Client: The target is 7,8-dihydroneopterin aldolase from Gammaproteobacteria: MQDIVFIEGLHTKAVIGVYEWEKVIWQELVFDIEMEHDNRVPAANDDIHKTLDYEAISNAIKGFCKEHQFELIETLAERLCALLIDRFGLTTITMTLRKPGAVPSARAVGVKIRRSA

The starting minibinder is: QYPSMGGYKLTPEQAERLQARYEALLAAHRAFNDSGFRSPQARRDLAEAHRDLKSYYRRVFRKWLRSLQ

Predicted complex (target, then binder):
């Protein structure tokens, strides 16, 4: 089992949904991200430059959601995983994307996907 | 920056009011969720918030369409 760097409960805003009223508001989305990374490498010499930069990754997610609009959360998750793998050199990412409030009697609905380089 | 509908742009006030209704919807959903999905009042509040948001959107969009004539 490979070591993991994770971001849990990242809240961001996006224009997302199939309904016309959804296309003119910013809706809350919540991301959980797990990324494979050999954590022994940065730990060997306490070297911050060898870590996965989870702040930069978080900002990339927020930036992508600000700049791009989609109807399907499936599309957003797919494109984000591809972007993050390419930009940060990830081997494997698991992303859980939740859309709170979309189904009244559910805490949230969402997708969970896993992608590898 | 607020989203737009093709060539239609919301006024800053319209965008703010639409966004506020969405935030109210989230808050109503949170309240219903916190009740364990059991409060009839919270369920009614959530349904009302949903209707308020959609109704406001329709009103804004129909106003824009009429302005094209």
């Amino acid at each position: 089992m490979q070591d993991i760097v994770f971001i849990e409960g990242l809240h961001t805003k996006a224009v997302i949904g199939v309904y016309e009223w959804e296309k003119v508001i910013w809706q809350e989305l919540v991301f959980d991200i797990e990324m494979e990374h050999d954590n022994r490498v940065p730990a060997a010499n306490d070297d911050i430059h060898k870590t996965l930069d989870y702040e930069a990754i978080s900002n990339a997610i927020k930036g992508f959601c600000k700049e791009h609009q989609f109807e399907l959360i499936e599309t957003l998750a797919e494109r984000l995983c591809a972007l993050l793998i390419d930009r940060f050199g990830l081997t494997t990412i698991t992303m859980t994307l939740r859309k709170p409030g979309a189904v009244p009697s559910a805490r949230a609905v969402g997708v969970k996907i896993r992608r590898s380089a | 920056q607020y989203p737009s509908m093709g060539g239609y742009k919301l006024t800053p006030e319209q965008a703010e009011r639409l966004q506020a209704r969405y935030e109210a919807l989230l808050a109503a959903h949170r309240a219903f969720n916190d009740s364990g999905f059991r409060s009839p009042q919270a369920r009614r509040d959530l349904a009302e918030a949903h209707r308020d948001l959609k109704s406001y959107y329709r009103r804004v969009f129909r106003k824009w369409l009429r302005s094209l004539q």

Where does it sit?

Consultant: Its two helices and adjoining loops cover target residues Glu20 to Glu28 and Pro100 to Arg107. Every structure and binding outcome here is predicted, and none is measured.

Client: What happens with binder mutations Tyr22 to Gln in helix 1 and Lys54 to Ala in helix 2?

Consultant: Computed binding goes down sharply, so the start remains the incumbent. Tyr22 lies against target Ile25 and Gln27 and hydrogen-bonds to the Glu28 backbone, while Lys54 rests on target Trp21. The candidate cannot be placed reliably, and either shortened side chain could be responsible.

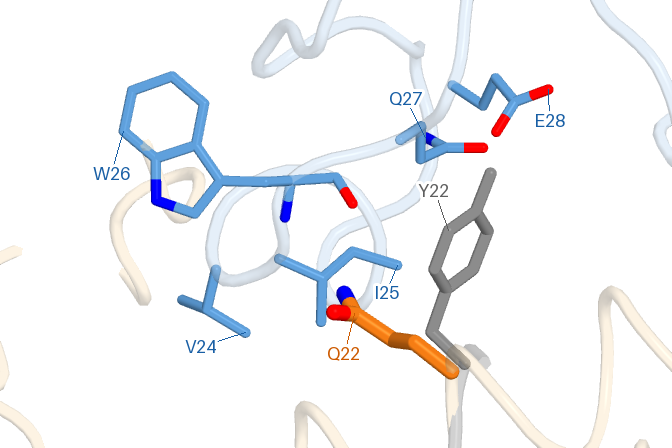
Tyr22 to Gln, overlaid on the earlier pose, with the old side chain gray, the new one orange and target Val24 to Glu28 blue. In every panel, a dashed line is a polar contact in that particular model; the text follows the consensus of the predictions, so the two can differ.

Client: And Leu25 to Arg in helix 1, with Tyr57 to Phe in helix 2?

Consultant: The modelled interaction gets stronger, making this the incumbent. Leu25 has no consistent contact, whereas arginine brushes target Trp21, Gln27 and Gly101. Phe57 drops a hydroxyl but keeps tyrosine's contacts with target Glu20, Trp21 and Val24. This pairing cannot assign the credit.

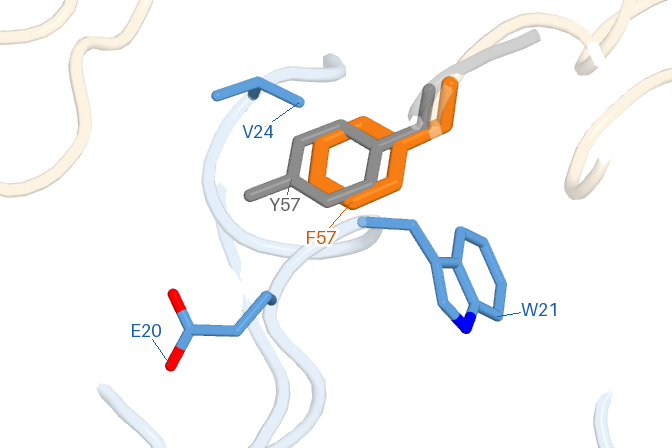
Tyr57 to Phe beside target Glu20, Trp21 and Val24.

Client: How about Arg25 to Asn, with its neighbour Leu26 to Phe?

Consultant: The modelled interaction gets much weaker. Leu26 normally fits against target Glu28 and Pro100. A ring may crowd that spot, and asparagine lacks arginine's reach, but without a trustworthy pose both explanations are guesses.

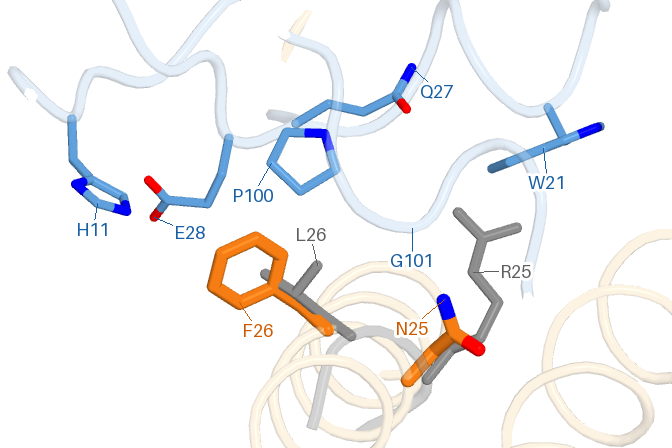
Arg25 to Asn and Leu26 to Phe near target Gln27, Glu28, Pro100 and Gly101.

Client: What does Asn33 to Ala do, further along helix 1?

Consultant: Computed binding goes up, and Ala33 is kept. Asparagine's packing against target Arg107 gives way to a backbone hydrogen bond. Binder Asp34 gains a salt bridge to Arg107, Arg25 bonds to the target's Gly101 backbone, and Met5 meets target Val24. The smaller side chain may let the helix settle closer.

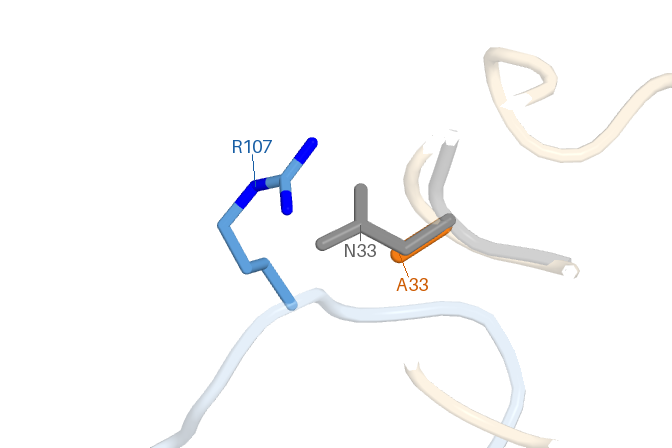
Asn33 to Ala beside target Arg107.

Client: Suppose we take Gln19 to Phe in helix 1, and Phe57 to Leu?

Consultant: That brings a large drop in computed binding. Phe19 only grazes target Lys13 and Trp26, and cannot make glutamine's hydrogen bond to the Trp26 backbone. Leu57 holds target Trp21 but loses Glu20 and Val24. Either loss could matter.

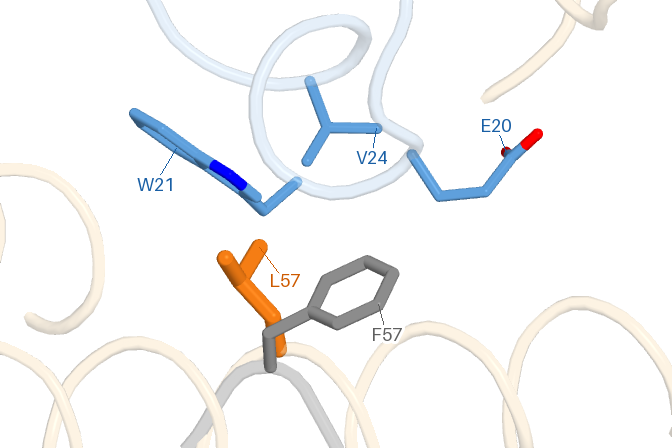
Phe57 to Leu with target Glu20, Trp21 and Val24.

Client: And Asp34 to Glu with Phe57 to Ala?

Consultant: The modelled interaction weakens. Glu34 keeps the charge but not the salt bridge to target Arg107, and Ala57 reaches only target Trp21. The hydrogen bonds from binder Arg25 and Ala33 also disappear, although Phe61 now touches target Glu20.

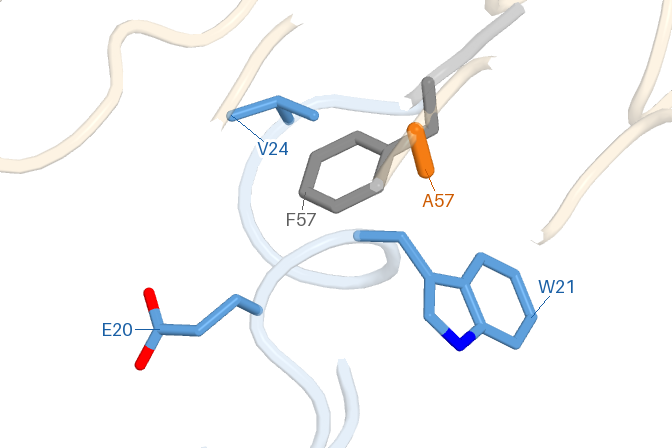
Phe57 to Ala facing target Glu20, Trp21 and Val24.

Client: What about Tyr22 to Arg alone?

Consultant: Computed binding falls steeply, and no dependable pose emerges. This isolates position 22. Arginine is long and can donate hydrogen bonds, but probably cannot reproduce the ring's fit over target Ile25 and Gln27 while reaching the Glu28 backbone.

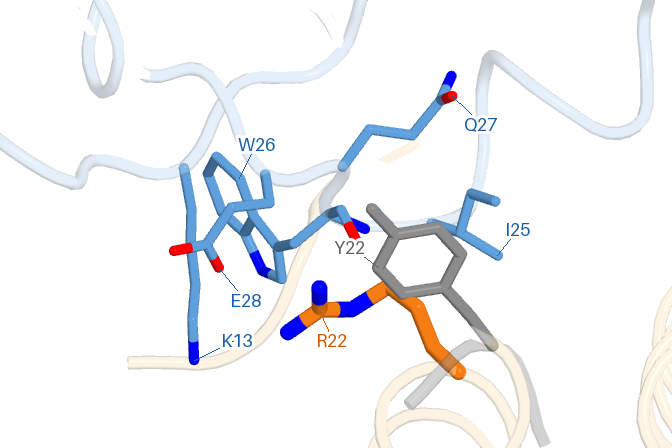
Tyr22 to Arg near target Lys13 and Ile25 to Glu28.

Client: And returning Phe57 to Tyr?

Consultant: Computed binding is essentially unchanged, so Phe57 stays. Both rings cover target Glu20, Trp21 and Val24. The hydroxyl seems unimportant, which suggests that Arg25 supplies the earlier gain.

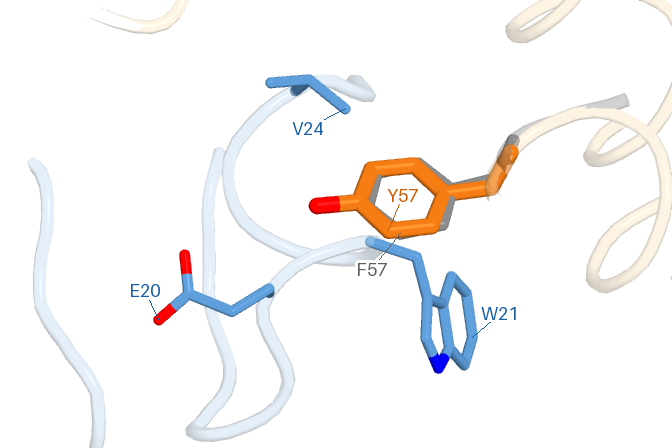
Phe57 to Tyr against target Glu20, Trp21 and Val24.

Client: How does Tyr8 to Val in the opening loop fare, with Phe61 to Lys in helix 2?

Consultant: The modelled interaction strengthens, and both mutations join the incumbent. Neither old ring has a persistent target contact. Lys61 lies against target Glu20 and forms a salt bridge with it, while Val8 skims Glu20 and Val24. The charge pairing is a plausible cause, though it is not isolated.

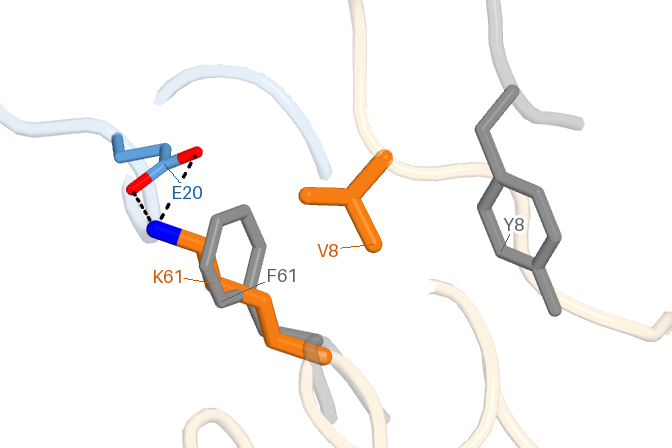
Phe61 to Lys and Tyr8 to Val, with target Glu20.

Client: What of Asp34 to Ala, plus Ala42 to Leu in helix 2?

Consultant: Computed binding holds about level, and the incumbent stands. Target Arg107 loses both the Asp34 salt bridge and the Ala33 hydrogen bond, while binder position 42 stays off the interface. Those bonds appear dispensable here, unless Leu42 compensates indirectly.

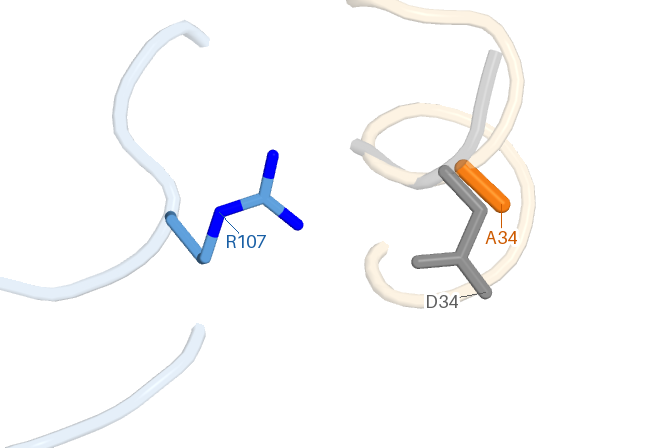
Asp34 to Ala beside target Arg107.

Client: And Ala33 to Phe, with Phe37 to Val in the loop between the helices?

Consultant: Computed binding goes down. Val37 gives up the ring's contacts with target Ser105, Ala106 and Arg107. Phe33 takes them over, but binder Arg38 ends up near the similarly charged Arg107. Binder Leu10 and Leu18 also leave target Val24, and His29 loses its bond to the target's Pro104 backbone. Relocating the ring may shift the whole binder.

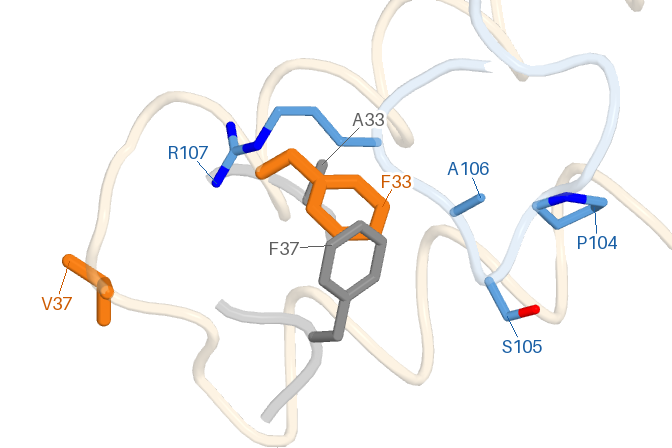
Ala33 to Phe and Phe37 to Val along target Pro104 to Arg107.

Client: What follows from Gln19 to Leu and Tyr22 to Asn?

Consultant: A far weaker modelled interaction. The hydrogen bonds to the target backbone at Trp26 and Glu28 both vanish: leucine has no polar side-chain group, and asparagine is probably too short, retaining only target Ile25. Binder Leu26 also comes away from target Glu28 and Pro100.

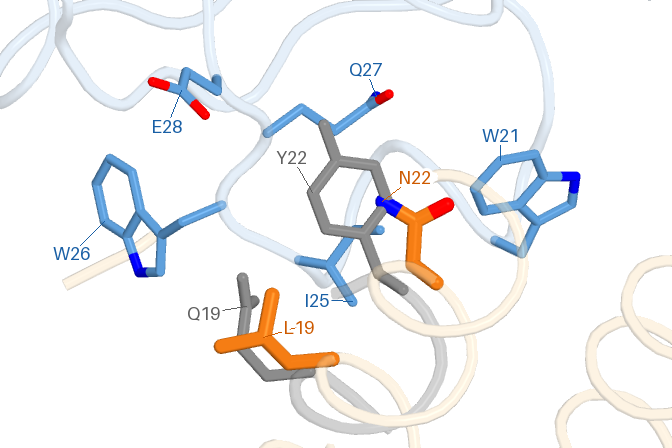
Gln19 to Leu and Tyr22 to Asn near target Trp21 and Ile25 to Glu28.

Client: How about the loop mutations Leu10 to Tyr and Phe37 to Asp?

Consultant: Computed binding drops a long way. Tyr10 touches target Val24 as leucine does, but small, charged Asp37 makes no lasting contact with target Ser105 to Arg107, despite that arginine's opposite charge. Binder Phe57 also loses Val24. The missing ring is a likely cause, though Tyr10 may contribute.

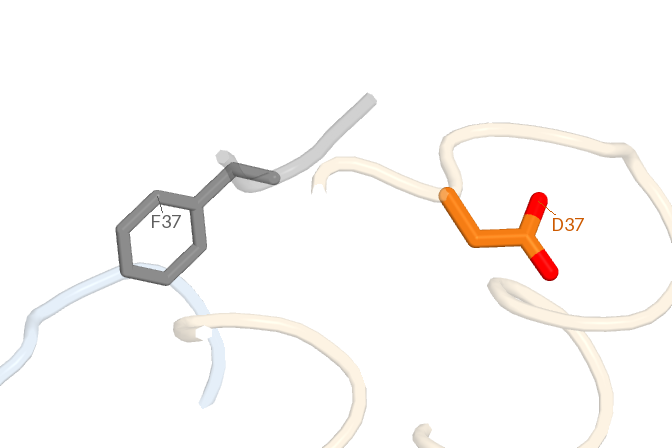
Phe37 to Asp, with the old binder overlaid on the new pose and no target residue near enough to draw.

Client: And Leu18 to Tyr in helix 1, with Lys61 to Ile?

Consultant: This candidate's modelled interaction is much weaker. Tyr18 keeps leucine's contacts with target Val24 and Ile25 and adds a hydrogen bond to the Trp21 backbone. However, uncharged Ile61 loses target Glu20, and binder Phe57 slips off Val24. The lost salt bridge, tyrosine's bulk or both could explain it.

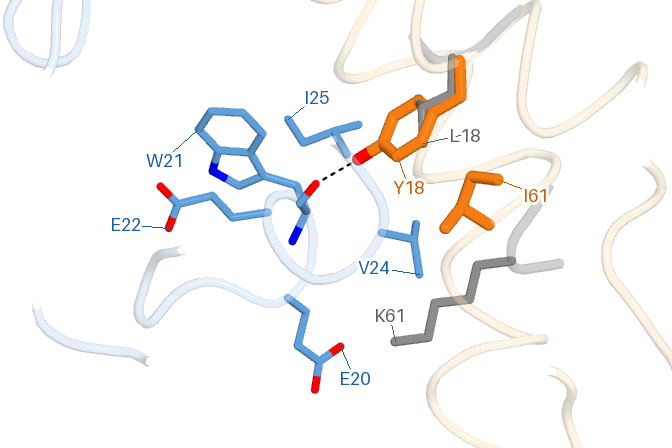
Leu18 to Tyr and Lys61 to Ile around target Glu20, Trp21, Val24 and Ile25.

Client: What does Phe32 to Tyr do in helix 1?

Consultant: The modelled interaction stays about the same, and Phe32 is retained. Either ring only glances off target Pro104, so the hydroxyl seems to have little to engage.

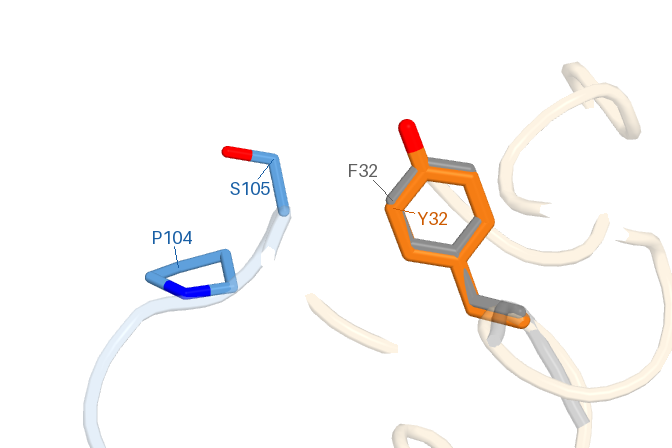
Phe32 to Tyr near target Pro104 and Ser105.

Client: And His29 to Ile with Phe32 to Met, on that same helix?

Consultant: Computed binding declines. Ile29 still meets target Gly101 and Pro104, but loses Arg107 and histidine's hydrogen bonds to the Pro104 and Ala106 backbone. Met32 makes no regular contact, and binder Phe37 loses Arg107 too. The missing hydrogen bonds may matter most, but the mutations come together.

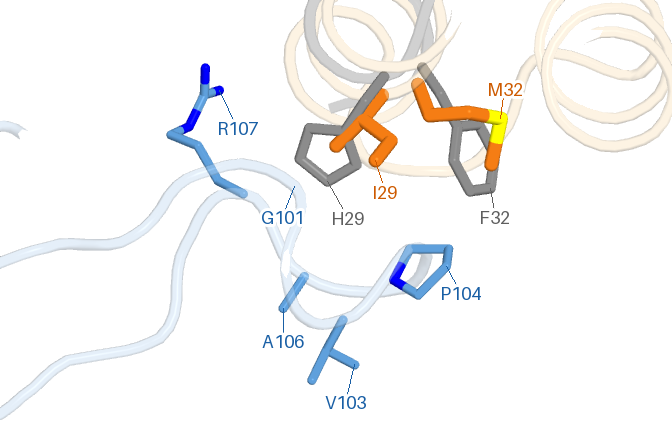
His29 to Ile and Phe32 to Met beside target Gly101, Pro104, Ala106 and Arg107.

Client: Which design comes out best overall?

Consultant: The incumbent carrying Tyr8 to Val, Leu25 to Arg, Asn33 to Ala, Tyr57 to Phe and Phe61 to Lys. Its computed binding is far above the start's, and its interface is confidently predicted: QYPSMGGVKLTPEQAERLQARYEARLAAHRAFADSGFRSPQARRDLAEAHRDLKSYFRRVKRKWLRSLQ

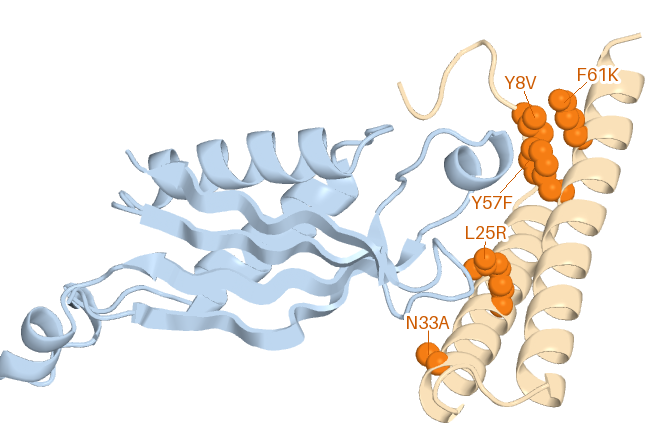
The whole complex, with the target pale blue, the binder pale orange and side chains that differ from the start as orange spheres.

Client: So what does this target want from a binder?

Consultant: The predictions favor side chains that combine packing with hydrogen bonds to the target's backbone. Binder Tyr22 has the clearest support, while the cases for Gln19 and His29 rest on paired mutations. Around them, the preferred design has Leu18 and Leu26 for nonpolar packing, a long Arg25 reaching target Gly101, and a small Ala33.

On the flanks, they favor Phe37 against target Ser105 to Arg107, either Phe or Tyr at binder position 57 over target Trp21 and Val24, and a positive Lys61 opposite target Glu20. Binder position 32 tolerates tyrosine, and the Asp34 salt bridge looks optional.

They argue against replacing Tyr22 and, less directly, against removing the rings at 37 and 57, enlarging Leu26, or putting purely hydrophobic side chains at 19, 29 and 61.